The target is a hemerythrin-like domain-containing protein from a Deltaproteobacteria bacterium.

Target sequence: MTSFDALESAHRDIVPRLQMLCDAVRDAGEKDQLVFFDEIRVRIEKAHSVDELLEPFMALSTSAFRGFAMNWESIAILDEVLETSSHISEILARGEETVH

Starting nanobody, numbered sequentially: QVQLVESGGGSVQAGGSLRLSCAASGRTSSIRTMAWFRQAPGKERENVAVIMLRTGLLYYAESVKGRFTISRDNAKNTVYLQMNSLKPEDTAVYYCAAVVESDRASFGPDAYDYWGQGTQVTVSS

Predicted starting complex, target first:
Amino acid sequence: MTSFDALESAHRDIVPRLQMLCDAVRDAGEKDQLVFFDEIRVRIEKAHSVDELLEPFMALSTSAFRGFAMNWESIAILDEVLETSSHISEILARGEETVH
Amino acid sequence: QVQLVESGGGSVQAGGSLRLSCAASGRTSSIRTMAWFRQAPGKERENVAVIMLRTGLLYYAESVKGRFTISRDNAKNTVYLQMNSLKPEDTAVYYCAAVVESDRASFGPDAYDYWGQGTQVTVSS
Repeated sequence: MTSFDALESAHRDIVPRLQMLCDAVRDAGEKDQLVFFDEIRVRIEKAHSVDELLEPFMALSTSAFRGFAMNWESIAILDEVLETSSHISEILARGEETVH
Repeated sequence: QVQLVESGGGSVQAGGSLRLSCAASGRTSSIRTMAWFRQAPGKERENVAVIMLRTGLLYYAESVKGRFTISRDNAKNTVYLQMNSLKPEDTAVYYCAAVVESDRASFGPDAYDYWGQGTQVTVSS
């Protein structure tokens, strides 16, 4: 029996990395980037179902097209966040997530 | 194995433009990151621009932001560097570099596994 929990994975793996990203962009003085990523972090953190992940994951997927001038530290963290959210999305698309 | 071949270098007057190309061949599906570096005489090789091939994220050195654009051809294993508003300070040998099968984004030259031969860019006043 497969027991992948997308919500638990998002809370465990994405929220802490988004917090690190928010800290990095805050330290860099990038207000627009901070607003964007912190809103996503809060939405994922407060999500109670997989359905509530759809909008924040979609927002994350647009990161490369936002035209943010990011420093290297921030890009490195964001790359990890995007890889992780994409991995979760792939599992959901294949139907491997446990749905009860 | 991955092979990288740069092209498009040359001489141009200040304010001009050049477009560099980096064609990748071999086991290109394993490439995670591609970058442009440059090295002027007597200076250390420095990162100019990076593209994360899986996520599409881009990085630019502060000295080139707004003037240079890194991009890729989706149908080809080729990465470009469009260099606009060139300055004499941009004169250098430009190198294409790649990282394969790495879970971490790479900034410094020591982290890059494969390198092209380099192409000379000369910007005259």

Every structure and binding outcome here comes from computation rather than experiment.

## Mutant 1

Problem: Would the Phe107Pro variant be a stronger or weaker candidate for binding?

Solution: Weaker, by prediction. Phe107, in the binder's CDR3, rests against target Trp72. Proline keeps that contact, but its smaller, nonaromatic ring may cover the indole less well. The starting design remains the incumbent.

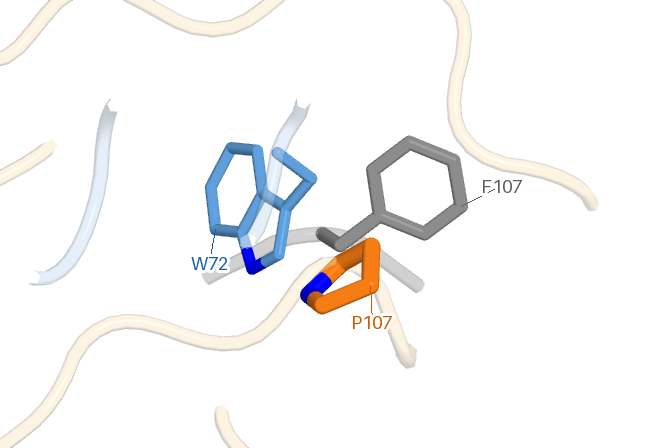
Phe107Pro beside Trp72, with the old side chain gray, the new one orange and the target blue. In every panel, a dashed line is a polar contact in that particular model; some don't hold up in repeat predictions, and the text doesn't count them.

## Mutant 2

Problem: By your best estimate, does Leu57Met + Phe107Leu strengthen, weaken or preserve binding?

Solution: It greatly weakens predicted binding. CDR2's Leu57 fills a mostly hydrophobic target patch of Ala64, Ile75, Leu78, Asp79 and Leu82, while Phe107 meets target Trp72. Both replacements are nonpolar, yet no reliable complex emerges. Shape may matter, though neither substitution can be singled out.

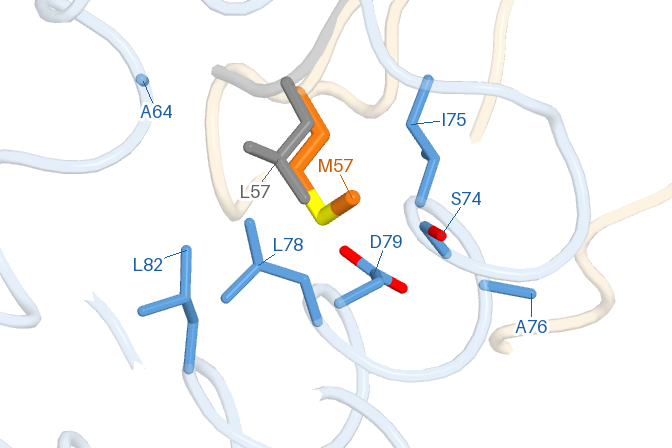
Leu57Met, overlaid on the earlier pose, near target Ala64, Ile75, Leu78 and Leu82.

## Mutant 3

Problem: Would Tyr59Phe be a step backward?

Solution: Yes, modelled binding worsens sharply. CDR2's Tyr59 lies against target Asn71, Trp72 and Ile75, but with phenylalanine the binder's placement becomes uncertain. Only a hydroxyl is removed, suggesting that it matters, although the contacts do not show why.

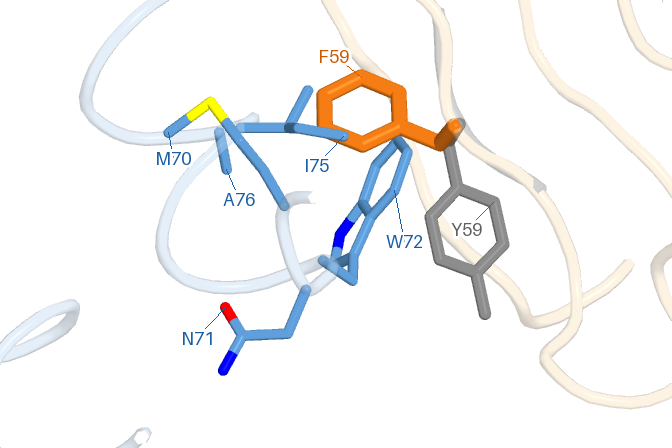
Tyr59Phe, overlaid on the earlier pose, beside target Asn71, Trp72 and Ile75.

## Mutant 4

Problem: Is Met52Phe a good or bad idea for binding?

Solution: A good idea, as predicted affinity rises. In CDR2, Met52 touches target Trp72 and Asp79. Phenylalanine keeps both and also reaches Ile75, its broad, rigid ring probably filling this stretch of helix surface better. This mutant becomes the incumbent.

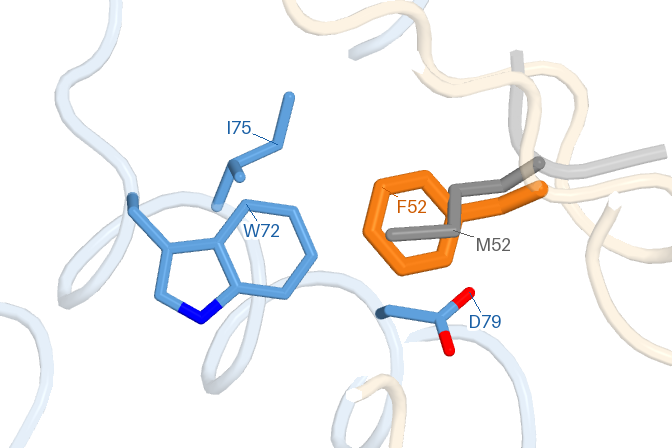
Met52Phe with target Trp72, Ile75 and Asp79.

## Mutant 5

Problem: Is Phe52Arg + Tyr59Leu beneficial, detrimental or neutral?

Solution: Strongly detrimental, by prediction. Both original rings lean on target Trp72 and Ile75, and without them no convincing binding mode appears. Arginine could in principle pair with target Asp79, but putting charge on a nonpolar surface and shrinking residue 59 are both plausible costs.

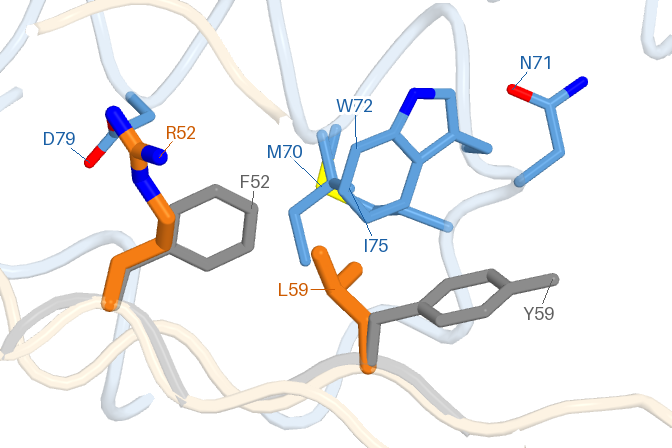
Phe52Arg + Tyr59Leu, overlaid on the earlier pose, near target Trp72, Ile75 and Asp79.

## Mutant 6

Problem: Does the Thr55Val + Asp103His variant bind more tightly than the incumbent?

Solution: No, it is expected to bind far less tightly. CDR2's Thr55 hydrogen-bonds to target Asp79 and nestles against Leu82 and Glu83, while CDR3's Asp103 only grazes target Glu80. The mutant has no dependable docking position. Valine lacks threonine's hydroxyl, a likely cost, but histidine may contribute.

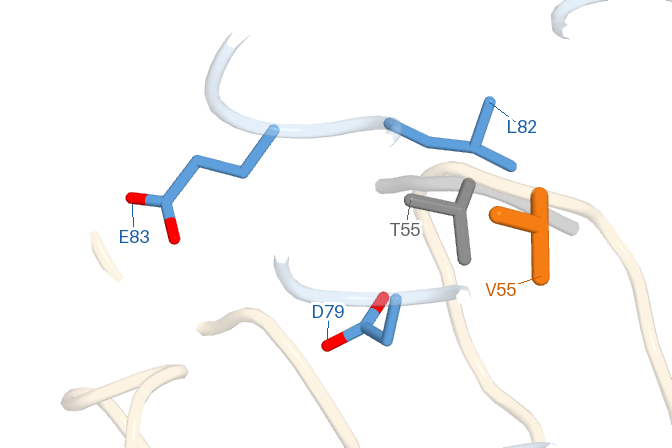
Thr55Val with target Asp79, Leu82 and Glu83.

## Mutant 7

Problem: Would Arg32His make a stronger or weaker candidate?

Solution: Much weaker, the prediction suggests. CDR1's Arg32 forms a salt bridge with target Asp79 in the starting design, though in the incumbent it only brushes Glu83. Histidine makes no lasting contact. So faint a lost contact hardly explains the drop, but arginine's reach and charge may suit this acidic area.

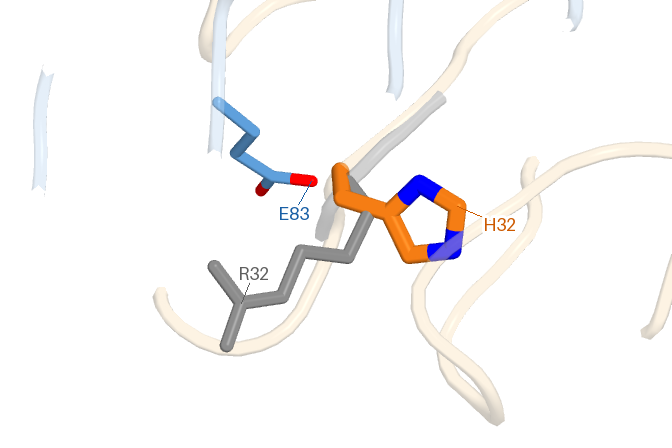
Arg32His near target Glu83.

## Mutant 8

Problem: Would you estimate that Phe52Asp strengthens, weakens or preserves binding?

Solution: It weakens binding severely, by this computed estimate. Phe52 covers target Trp72, Ile75 and Asp79, whereas the aspartate mutant finds no credible fit. A short carboxylate probably leaves the nonpolar surface uncovered and repels Asp79.

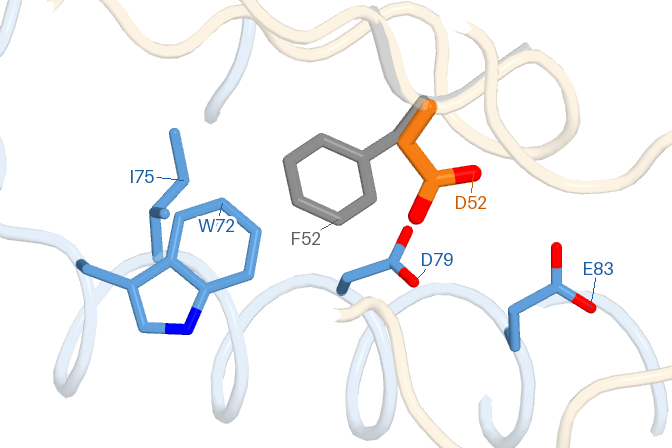
Phe52Asp, overlaid on the earlier pose, near target Trp72, Ile75, Asp79 and Glu83.

## Mutant 9

Problem: Would Ser102Val + Phe107Pro set this binder back?

Solution: No, it is a predicted step forward. CDR3's Ser102 has no stable contact, but valine presses on target Trp72, which Pro107 also touches. The binder's Asp103 gains a backbone hydrogen bond to Trp72, and its Phe52 and Arg104 reach target Ala76. Meanwhile Tyr59 loses target Asn71, and Ala105 eases off Trp72.

CDR3 seems to resettle around the tryptophan. Proline alone fared worse in the starting design, so context apparently matters, but valine is never tested alone. Both substitutions join Phe52 in the new incumbent.

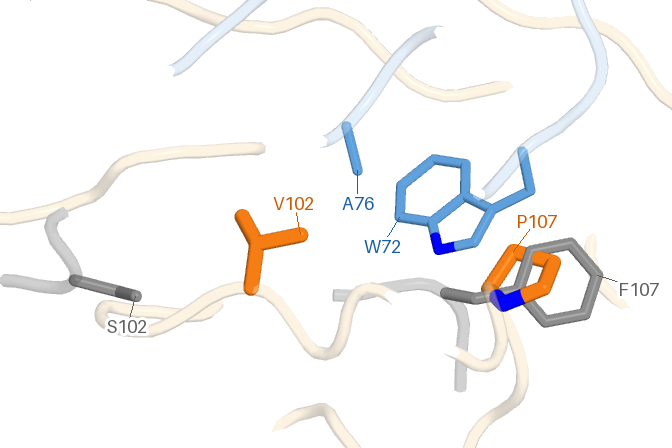
Ser102Val + Phe107Pro with target Trp72 and Ala76.

## Mutant 10

Problem: Is Phe52Val + Leu57Tyr a good or bad idea?

Solution: A bad idea, with a steep fall in modelled binding. Phe52 now spans target Trp72, Ile75, Ala76 and Asp79, next to the patch holding Leu57. The mutant cannot be placed with confidence. Valine may be too short, tyrosine too bulky, or both.

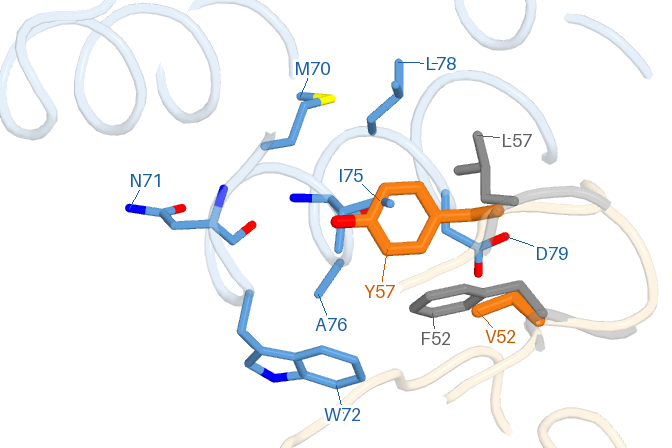
Phe52Val + Leu57Tyr, overlaid on the earlier pose, near target Trp72, Ile75, Leu78 and Asp79.

## Mutant 11

Problem: Which label fits Val100Arg: beneficial, detrimental or neutral?

Solution: Neutral, by prediction. Neither valine nor arginine at this CDR3 position keeps contact with the target, which probably explains why added size and charge matter so little. The incumbent keeps Val100.

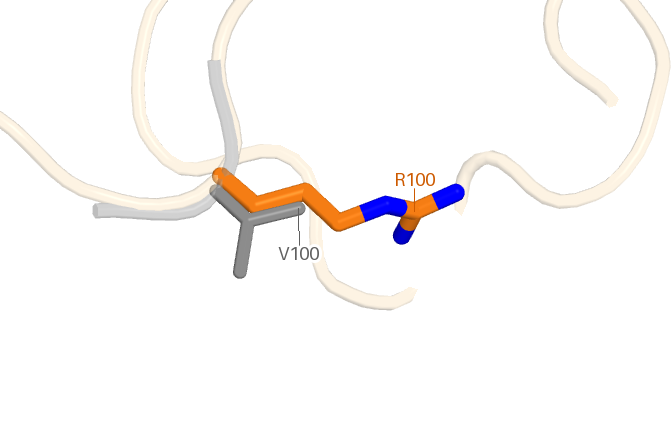
Val100Arg, with no target residue close enough to be drawn.

## Mutant 12

Problem: Does the Ser106Asn variant bind more tightly than the incumbent?

Solution: No, about as tightly in the model. CDR3's Ser106 has a backbone hydrogen bond to target Trp72, which asparagine merely skims. Elsewhere, the binder's Arg32 gains a salt bridge with target Glu83 while Arg54 loses its packing there. These shifts may offset one another, and Ser106 stays.

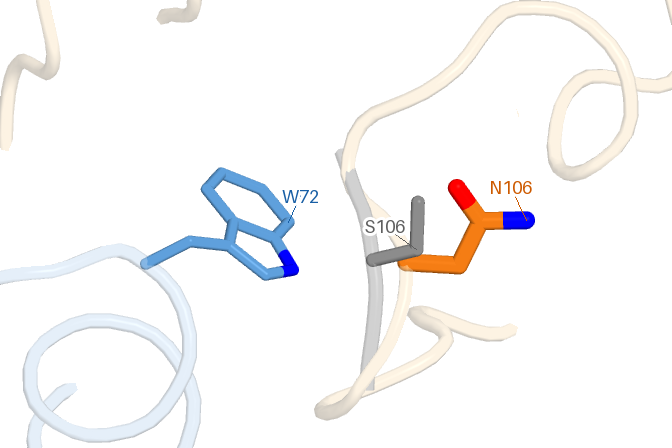
Ser106Asn beside target Trp72.

## Mutant 13

Problem: Would Arg54Tyr + Leu57Gly yield a stronger or weaker candidate?

Solution: Far weaker, by prediction. CDR2's Arg54 lies along target Glu83 and forms a salt bridge with it, which tyrosine cannot do. Glycine removes the side chain filling the patch around target Leu78 and Leu82. Either loss could explain why no trustworthy complex is found.

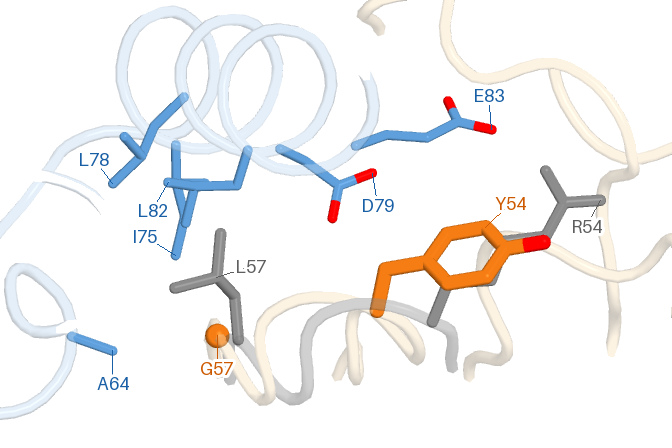
Arg54Tyr + Leu57Gly with target Ala64, Ile75, Leu78, Leu82 and Glu83.

## Mutant 14

Problem: What is your estimate for Tyr59Asp + Asp103Glu: does it strengthen, weaken or preserve binding?

Solution: It weakens computed binding drastically. Tyr59 covers target Trp72 and Ile75, and Asp103 makes its backbone hydrogen bond to Trp72. The mutant's position is unresolved. Trading a ring for a charge looks the harsher change, especially given Tyr59Phe, but Glu103 is not isolated.

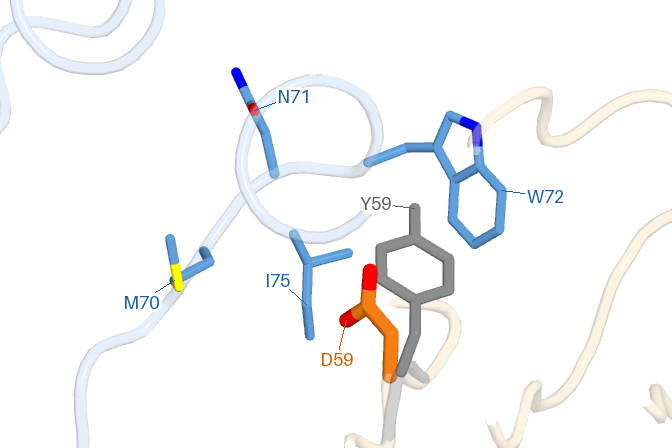
Tyr59Asp, overlaid on the earlier pose, near target Asn71, Trp72 and Ile75.

## Mutant 15

Problem: Would Phe52Met + Ala105Val be a step backward?

Solution: Yes, a large one in predicted binding. Valine in CDR3 meets target Trp72 more fully than alanine does, but methionine only brushes the Trp72, Ile75 and Asp79 that Phe52 covers. The binder's Val102 and Asp103 lose their hold on Trp72, Arg32 loses its salt bridge to Asp79, and Asp103 nears the like-charged target Glu83. Undoing Met52Phe probably costs something, and Val105 may also displace the loop.

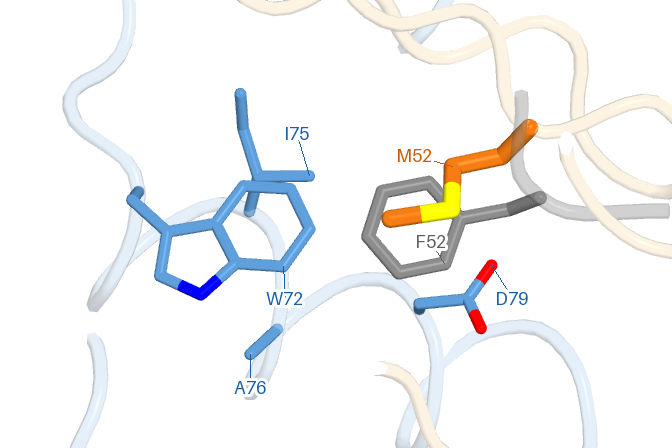
Phe52Met with target Trp72, Ile75, Ala76 and Asp79.

## Mutant 16

Problem: Is Leu57His + Arg104Asp a good or bad idea?

Solution: A bad idea, as expected affinity drops heavily and the pose becomes unreliable. Histidine brings polarity into Leu57's largely hydrophobic patch. CDR3's Arg104 rests on target Met20 and Ala76 and pairs with Glu80, despite the positive Arg17 nearby. Aspartate might suit Arg17 but would likely repel Glu80. Either substitution could be responsible.

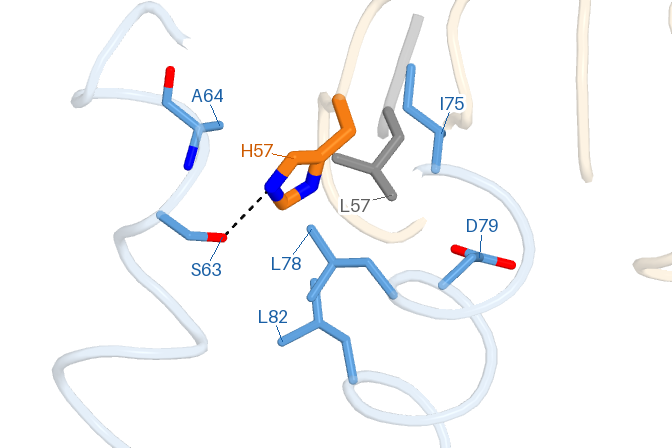
Leu57His with target Ala64, Ile75, Leu78 and Leu82.

## What the predictions favor

The best design is mutant 9, carrying Met52Phe + Ser102Val + Phe107Pro. It has a confidently modelled interface and is predicted to bind far better than the start.

Final sequence: QVQLVESGGGSVQAGGSLRLSCAASGRTSSIRTMAWFRQAPGKERENVAVIFLRTGLLYYAESVKGRFTISRDNAKNTVYLQMNSLKPEDTAVYYCAAVVEVDRASPGPDAYDYWGQGTQVTVSS

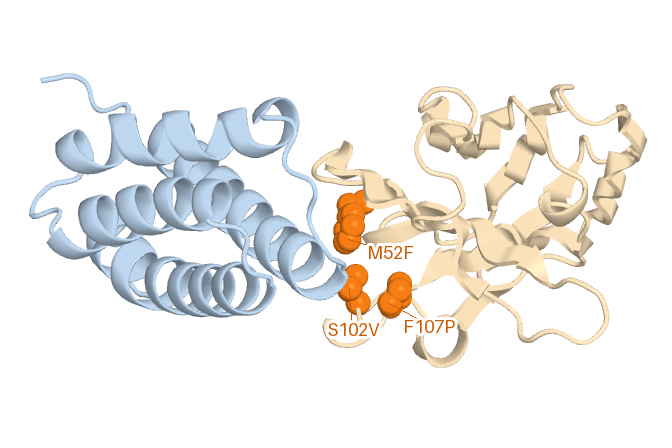
The final complex, with the target pale blue, the binder pale orange and side chains that differ from the start as orange spheres.

The predictions favor enclosing target Trp72, using the binder's Val50, Phe52, Tyr59, Val102 and Pro107, with backbone hydrogen bonds from residues 103 and 106. Position 52 does best with an aromatic ring, and position 59 prefers tyrosine even to phenylalanine. Leucine appears to suit position 57, beside target Ile75, Leu78 and Leu82, although every replacement there comes with a second substitution.

The target's acidic residues appear to want positive or hydrogen-bonding partners: Arg32 and Thr55 for Asp79, Arg54 for Glu83, and Arg104 for Glu80. Of these, only Arg32 is tested alone. Positions 100 and 106 each tolerate the replacement tried. The predictions argue against shrinking or charging the side chains over the nonpolar surface, and against removing the partners of those acids.